Reading antibody mutations against a Methanothrix nucleotidyl transferase domain

The target was a polymerase nucleotidyl transferase domain-containing protein from Methanothrix, and the sequence used may represent a single domain of it. Its site combined strands bearing exposed leucines with helices carrying aromatic and charged side chains. The binder was an antibody Fv, made of heavy chain (HC) and light chain (LC) variable domains. Nothing was tested in the laboratory: all structures and effects on binding were computed.

Target sequence: MQFLAEPSWKKRVLGVLLYGSWARGDAGPDSDIDLCLVAPVAEDRAGLWREFVSHLRSEKYDLRIFEILPLYIKMAVIEEGSVLWSRDILELYEYFYPFRREWDDQKHRHTLSAGEVKELISAARRTRAGGGP

Starting design: VH: QVQLVQSGAEVKKPGSSVKVSCKASGYNFAVKKTHWVRQAPGQGLEWMGEIFAFNGETDYNQRFKGRVTITADESTSTAYMELSSLRSEDTAVYYCARFKGPGVFILDIWGQGTLVTVSS VL: DIVMTQTPLSLSVTPGQPASISCRSSQSLVLPSGVSSLHWYLQKPGQSPQLLIYEASTRFSGVPDRFSGSGSGTDFTLKISRVEAEDVGVYYCMQGLQSPWTFGQGTKLEIK

A model of the two together, with the target as the first chain:
């Protein structure tokens, strides 16, 4: 990732994170390496994606652009991920903070009550014979 | 299980060096920063430095000014802290700790501590 | 270096009663986002420190809700609504704004 130190890359890329099974430490031999590119001010994210992929020497890499991900995936990157590179770690964490705040608000609203837990257990018993989704 | 396990207690003479190990398990050591914090007897906590094993990058508390060296071995998932030119004031429990990241500056997993005694 | 100052340095509490610990920083810990980079750790007797509260007021996973944090800028408070025997130990505040990361002197909590 030494090319990220170049001015044209530093201008466009705030961070590169590892996430998924490799970040958790439970990757198998066939697991894709999930990378996330954080580019809040990039003008052409698709072009940036193609340029970044051209520096990857393996088909095992699965590169995503953070800004286009749904919030729950953004939060998997933030909570489970590991920062491999950033132009400024403080800037990156400050950029993440609004998403963490929005997620905490949504999670608080959707916290299950004791009755809701009982209902989920009952529903699981009713569908027990089949596989999950 | 996620844990940090440190090497055993050591007794050292002034002027010598000590190297404390910190073995990580249950997570991807290479991509999580490891920090070192010490605690002199009856005293508070003092941050010594950090390492990111993925690229070998370190940051040190200037208070130790060249006496501390932090290294990592990815193949064994082990961080090391070496403190040189030991003085009696360096008698302390030395902890390693994992930086949780990303998004917050906190230490979520700590080793058990290693007592280093510096005496004549 | 940012200096962190805790008061009191020692606190003796009857079980079931509240406890309050103050932490003051030598400069503001507020980030551009408005969050304060102030964290609380507990070191129980003979144990390593463990995280309790981060970003002034957010409880870490598994921390009982009798622990709460408040404050912003330079003045912060950790409260325990009803002290239990397992809460004994030394409480440290820590700033996460800039290197070197610094801790308060500690507040020793005892049961009387």
């Amino acid at each position: 990732m030494q090319f990220l130190a170049e001015p044209s890359w530093k201008k466009r890329v705030l961070g590169v994170l590892l996430y998924g099974s490799w970040a958790r430490g439970d990757a198998g031999p066939d697991s894709d390496i999930d990378l996330c590119l954080v580019a809040p001010v990039a003008e052409d994210r698709a072009g940036l994606w193609r340029e970044f992929v051209s520096h990857l020497r393996s088909e095992k890499y699965d590169l995503r652009i953070f800004e286009i991900l749904p919030l729950y995936i953004k939060m998997a990157v933030i909570e489970e991920g590991s920062v491999l590179w950033s132009r400024d770690i403080l800037e990156l964490y400050e950029y993440f903070y609004p998403f963490r705040r929005e997620w905490d608000d949504q999670k608080h609203r959707h916290t299950l009550s004791a009755g809701e837990v009982k209902e989920l257990i009952s529903a699981a018993r009713r569908t027990r014979a089949g596989g999950g989704p | 299980q996620v844990q940090l396990v440190q090497s055993g207690a050591e007794v050292k003479k002034p002027g010598s060096s000590v190297k404390v190990s910190c073995k990580a398990s249950g997570y991807n050591f290479a991509v999580k920063k490891t920090h070192w914090v010490r605690q002199a007897p009856g005293q508070g906590l003092e941050w010594m430095g950090e390492i990111f094993a993925f690229n070998g990058e370190t940051d040190y508390n200037q208070r130790f000014k060249g006496r501390v060296t932090i290294t990592a071995d990815e193949s064994t998932s082990t961080a090391y802290m070496e403190l040189s030119s030991l003085r009696s004031e360096d008698t302390a429990v030395y902890y390693c700790a994992r930086f949780k990241g990303p998004g917050v500056f906190i230490l979520d997993i700590w080793g058990q501590g290693t007592l280093v005694t510096v005496s004549s | 270096d940012i200096v962190m100052t805790q008061t009191p340095l020692s606190l003796s509490v009857t079980p079931g009663q509240p406890a309050s610990i103050s932490c003051r920083s030598s400069q503001s810990l507020v980030l551009p986002s408005g969050v304060s980079s102030l964290h609380w750790y507990l070191q129980k007797p003979g144990q390593s420190p463990q995280l309790l509260i981060y970003e002034a007021s957010t409880r870490f996973s598994g921390v009982p809700d009798r622990f709460s944090g408040s404050g912003s800028g330079t003045d912060f408070t950790l409260k325990i609504s009803r002290v239990e025997a397992e809460d004994v130990g030394v409480y440290y505040c820590m700033q996460g704004l800039q290197s070197p990361w610094t801790f308060g002197q500690g507040t020793k909590l005892e049961i009387k």

Numbering runs sequentially along each chain, without an antibody numbering scheme. Binder residues carry the label HC or LC, and unlabelled numbered residues belong to the target. Each design was made from, and compared with, the best design so far.

The first design changed LC glutamate 55 to methionine. This CDR-L2 glutamate formed a salt bridge with the target's Arg100. The mutation was predicted to diminish binding sharply, and the antibody could no longer be placed reliably on the target. Methionine has a similar reach but no charge, so losing the attraction to arginine was the likely cause.

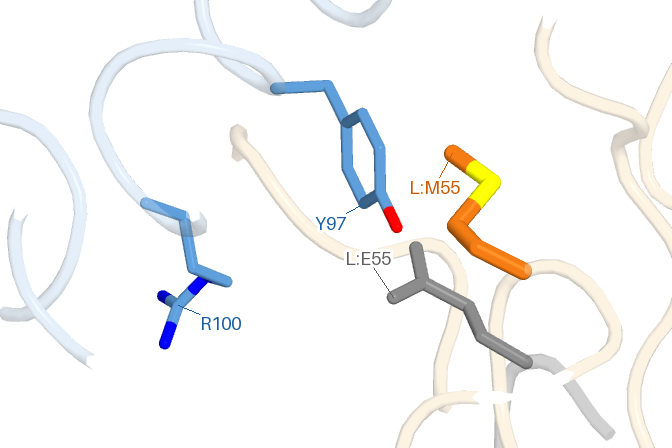
LC glutamate 55 (gray) to methionine (orange), with the target's Tyr97 and Arg100 in blue. Each close-up shows one of several predicted models, with close polar atoms joined by dashes; the discussion ignores those that don't recur across predictions.

In CDR-H1, HC valine 31 was changed to leucine. The valine nestled against Leu18, Ser82 and Leu84, and its backbone hydrogen bonded to Ser82. Predicted binding was greatly reduced, with no dependable model of the complex. Both residues are hydrophobic, but leucine is longer and branches farther from the backbone, which suggested that this spot had little spare room.

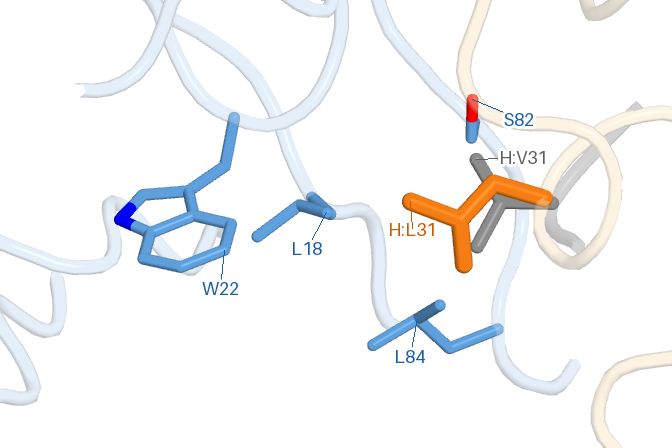
HC valine 31 to leucine, with the target's Leu18, Trp22, Ser82 and Leu84.

Next came LC proline 32 to serine, in CDR-L1, where the proline ring rested against Glu94. This mutation was predicted to boost binding strongly, and it was carried forward. The serine hydrogen bonded to Glu94 through both its backbone and its side chain. That probably explained the gain, since proline has neither a backbone NH nor a hydroxyl to offer a carboxylate. Nearby, LC Leu31 and LC Val35 gained contact with Tyr93, while LC Ser33 traded its side-chain hydrogen bond to Glu94 for packing. HC Phe99 lost contact with Tyr93, as did HC Pro102 with Ile78.

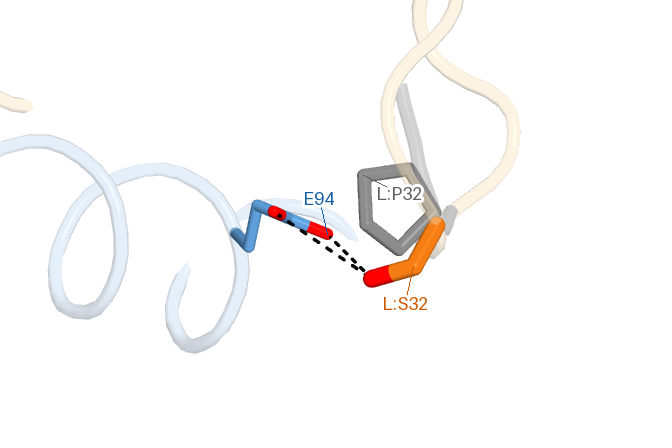
LC proline 32 to serine, with the target's Glu94.

On that background, LC glutamate 55 was changed to glutamine. The glutamate now lay against Tyr93 and hydrogen bonded to it, besides pairing with Arg100. The change was predicted to destabilize the complex severely, leaving its arrangement uncertain. Glutamine keeps nearly the same shape and can still form hydrogen bonds, so the result pointed to the negative charge as the important feature.

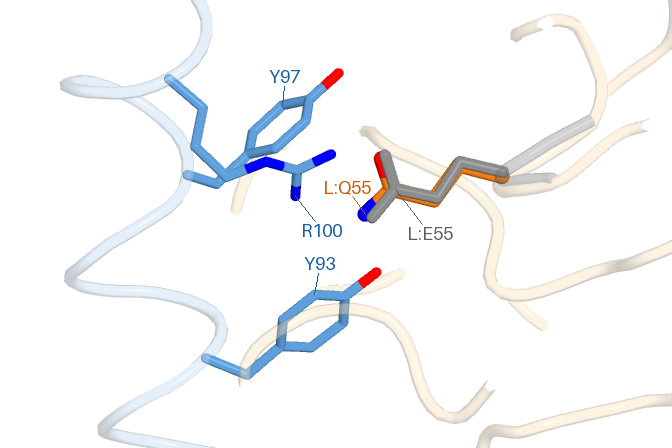
LC glutamate 55 to glutamine, overlaid on the earlier design's pose, with the target's Tyr93, Tyr97 and Arg100.

Another design took HC phenylalanine 52 to tryptophan. This CDR-H2 ring leaned on Leu84, in one of the target's strands. Predicted binding fell far below that of the best design so far, and no trustworthy binding mode emerged. The larger indole may not have fitted the space beside the leucine.

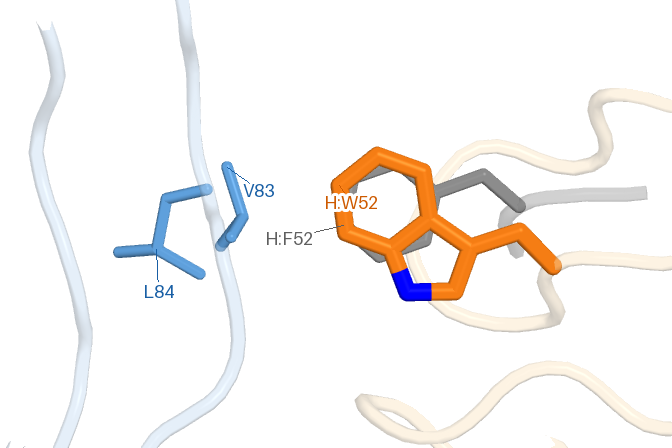
HC phenylalanine 52 to tryptophan, with the target's Val83 and Leu84.

In the same loop, HC phenylalanine 54, which also touched Leu84, was changed to tyrosine. Predicted binding was essentially unchanged, and the phenylalanine was retained. The tyrosine kept the Leu84 contact, so the ring apparently did the work while the added hydroxyl made little difference.

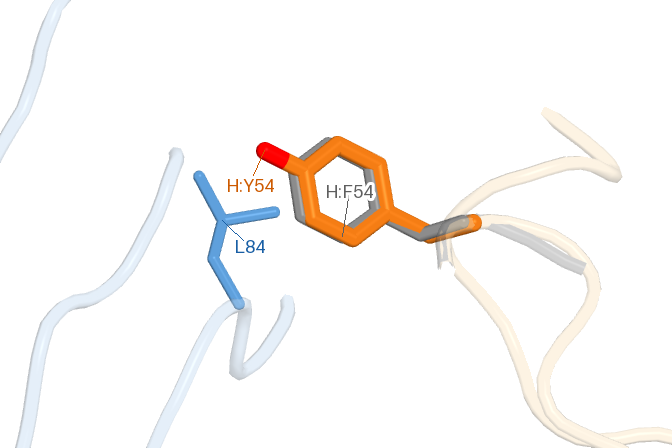
HC phenylalanine 54 to tyrosine, with the target's Leu84.

HC asparagine 28 to aspartate altered a CDR-H1 residue that hydrogen bonded to the backbone of Trp22. The mutation was predicted to diminish binding greatly, and the new contacts could not be assigned with confidence. An asparagine amide can donate a hydrogen bond to a backbone carbonyl. Aspartate cannot, and it may have brought a negative charge up against that oxygen.

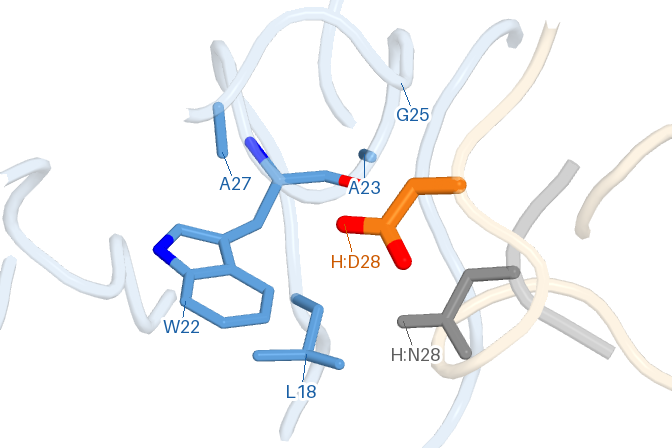
HC asparagine 28 to aspartate, with the target's Leu18, Trp22, Ala23 and Gly25.

One position earlier, HC tyrosine 27 was changed to lysine. The tyrosine only grazed Arg24 and Gly25. Predicted binding was reduced. The lysine settled against Gly25, while HC Asn28 moved its hydrogen bond from the backbone of Trp22 to that of Ala23 and also met Gly25. HC Pro102 regained contact with Ile78. The aromatic ring may have helped shape CDR-H1, or a positive charge may have been unwelcome near Arg24.

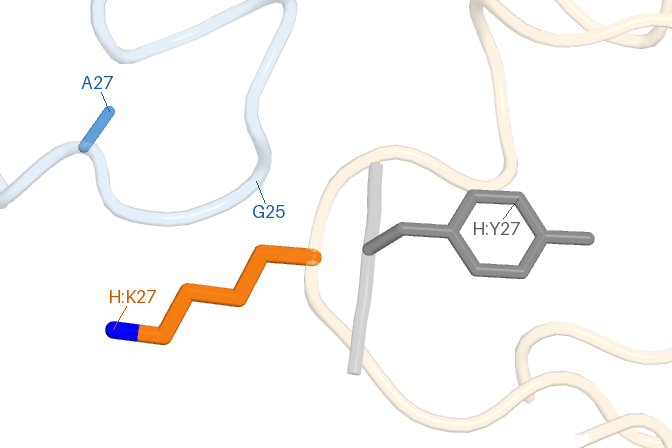
HC tyrosine 27 to lysine, with the old binder overlaid on the new pose beside the target's Gly25 and Ala27.

In CDR-H3, HC phenylalanine 105 was changed to tryptophan. The phenylalanine sat against the helical residues Ile89 and Tyr93. This design was predicted to destabilize the complex greatly and gave no reliable structure. The bulkier double ring plausibly crowded the helix.

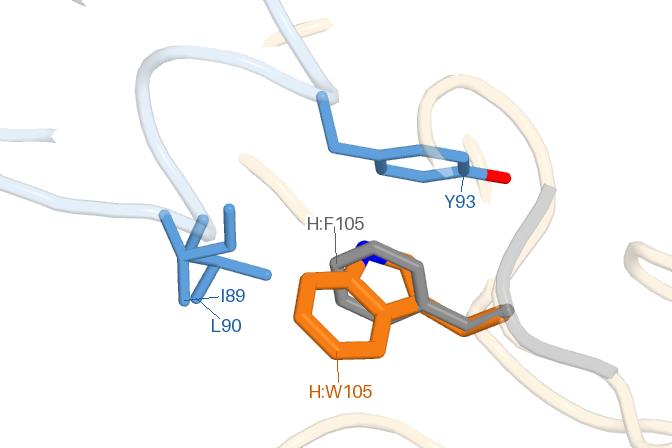
HC phenylalanine 105 to tryptophan, with the target's Ile89, Leu90 and Tyr93.

HC asparagine 28 to valine returned to the residue that bonded to the Trp22 backbone. Predicted binding was reduced, though less than with aspartate. The valine merely brushed Trp22, Ala23, Arg24 and Gly25. Together, the two replacements suggested that losing the hydrogen bond donor was costly and that a negative charge added to the cost.

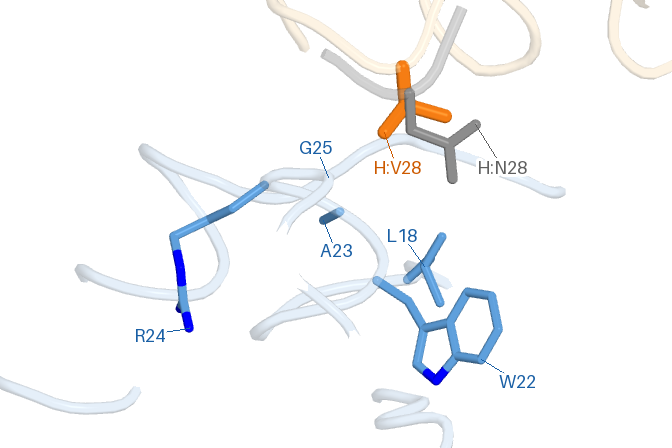
HC asparagine 28 to valine, with the target's Trp22, Ala23, Arg24 and Gly25.

The next design changed LC glutamate 55, the partner of Tyr93 and Arg100, to tyrosine. A large loss of binding was predicted, and the antibody's position was unresolved. An aromatic ring can stack on arginine, but here a ring and a hydroxyl seemed unable to stand in for a carboxylate.

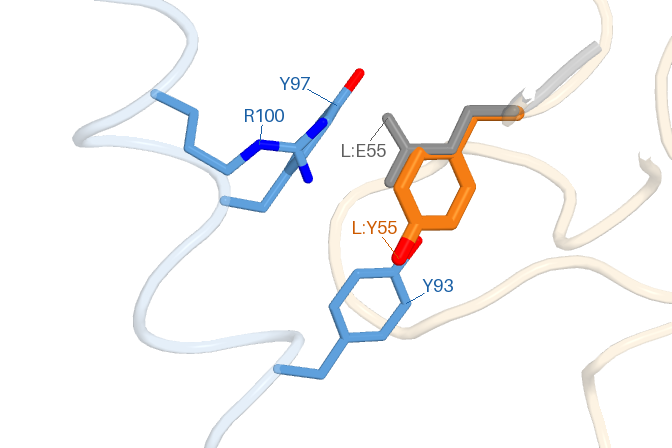
LC glutamate 55 to tyrosine, overlaid on the earlier design's pose, with the target's Tyr93, Tyr97 and Arg100.

LC glutamate 55 to alanine put a methyl group in place of the side chain that reached Tyr93 and Arg100. Predicted binding was sharply reduced, without a convincing model of the complex. Alanine is unlikely to clash with anything, which implied that removing the glutamate's interactions was harmful in itself.

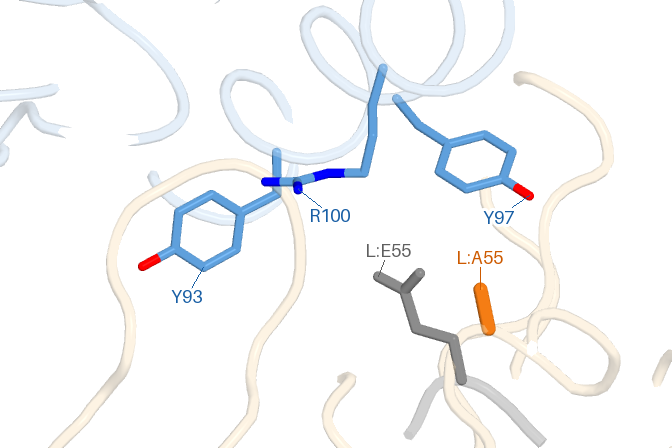
LC glutamate 55 to alanine, with the target's Tyr93, Tyr97 and Arg100.

In the adjoining framework, LC tyrosine 54 was changed to glutamate. The tyrosine made only glancing contact with Arg100. The mutation was predicted to diminish binding severely, and no clear binding mode remained. So faint a contact did not explain the loss. The ring may have supported neighboring loops, or a second acid may have disturbed LC Glu55.

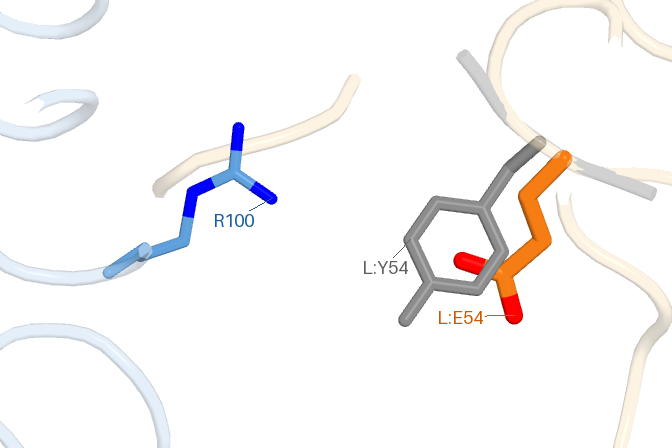
LC tyrosine 54 to glutamate, with the target's Arg100.

HC phenylalanine 105 to leucine replaced the CDR-H3 ring that lay against Ile89 and Tyr93. Predicted binding was improved, and this became the best design so far. The leucine touched Tyr93 but not Ile89. Elsewhere, HC Lys32 lost its hydrogen bond to the Gly81 backbone, and LC Ser33 lost its packing against Glu94. These contacts did not account for the gain, although the order of leucine, then phenylalanine, then tryptophan suggested that a smaller hydrophobic side chain fitted more comfortably.

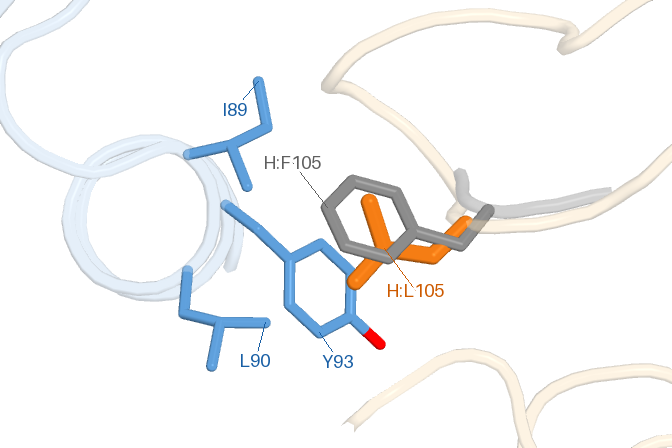
HC phenylalanine 105 to leucine, with the target's Ile89, Leu90 and Tyr93.

With that leucine in place, LC valine 35 was changed to phenylalanine. This CDR-L1 valine contacted Tyr93 and Tyr97. The mutation was predicted to destabilize the complex. Phenylalanine reached the same two tyrosines, so the contacts offered no clear reason, though its extra bulk may have strained the fit.

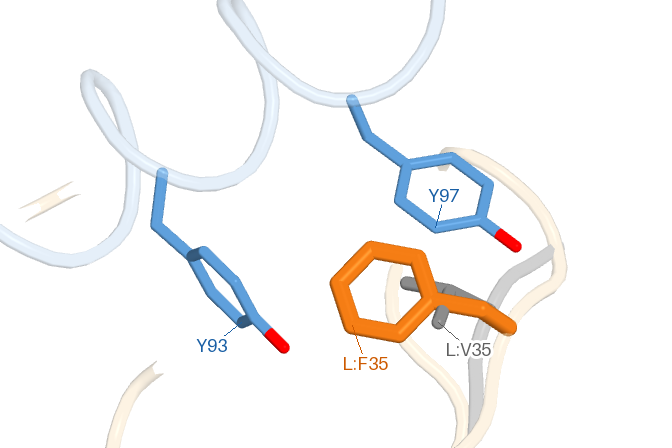
LC valine 35 to phenylalanine, with the target's Tyr93 and Tyr97.

LC glutamate 55, still bonded to Tyr93 and paired with Arg100, was then changed to phenylalanine. Predicted binding was greatly reduced, and the complex could not be modelled with confidence. As with the other replacements at this position, the missing negative charge was the simplest explanation.

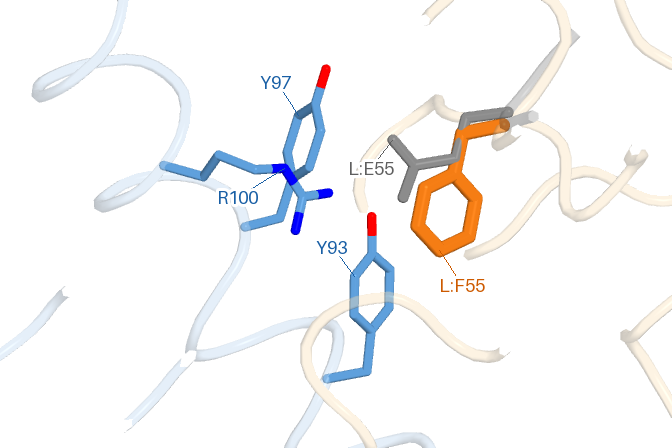
LC glutamate 55 to phenylalanine, with the target's Tyr93, Tyr97 and Arg100.

The best design overall combined LC proline 32 to serine with HC phenylalanine 105 to leucine. Its predicted binding was greatly improved over the start, and its interface was modelled with confidence.

Final design: VH: QVQLVQSGAEVKKPGSSVKVSCKASGYNFAVKKTHWVRQAPGQGLEWMGEIFAFNGETDYNQRFKGRVTITADESTSTAYMELSSLRSEDTAVYYCARFKGPGVLILDIWGQGTLVTVSS VL: DIVMTQTPLSLSVTPGQPASISCRSSQSLVLSSGVSSLHWYLQKPGQSPQLLIYEASTRFSGVPDRFSGSGSGTDFTLKISRVEAEDVGVYYCMQGLQSPWTFGQGTKLEIK

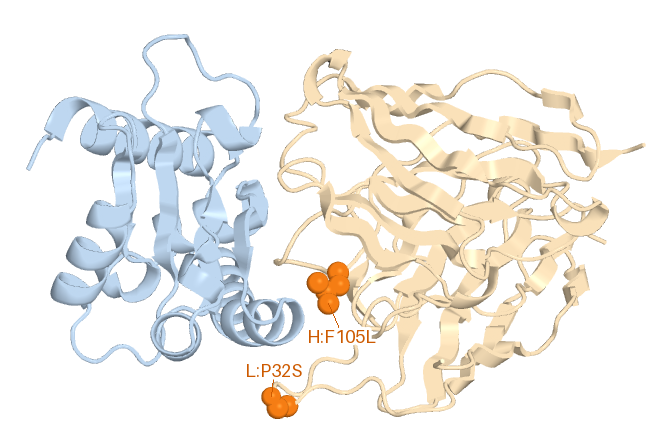
The whole final complex, with the target pale blue, the binder pale orange and the side chains that differ from the start as orange spheres.

The predictions favored a binder that gave three polar features of this target a matching partner. Arg100 called for the negative charge of LC Glu55, which no neutral residue tried could replace. Glu94 called for hydrogen bond donors in CDR-L1, supplied by LC Ser32 and the backbone of LC Ser33, and was served much less well by proline at LC position 32. The Trp22 backbone was best matched by the neutral amide of HC Asn28.

Around these, the predictions favored hydrophobic side chains of restrained size: HC Val31 against Leu18 and Leu84, single aromatic rings at HC positions 52 and 54 over Leu84, HC Leu105 on Tyr93, and LC Val35 against Tyr93 and Tyr97. Either phenylalanine or tyrosine served at HC position 54. They argued against enlarging HC positions 31, 52 and 105 or LC position 35, and against the charged replacements tried for HC Tyr27 and LC Tyr54, even though those rings scarcely met the target.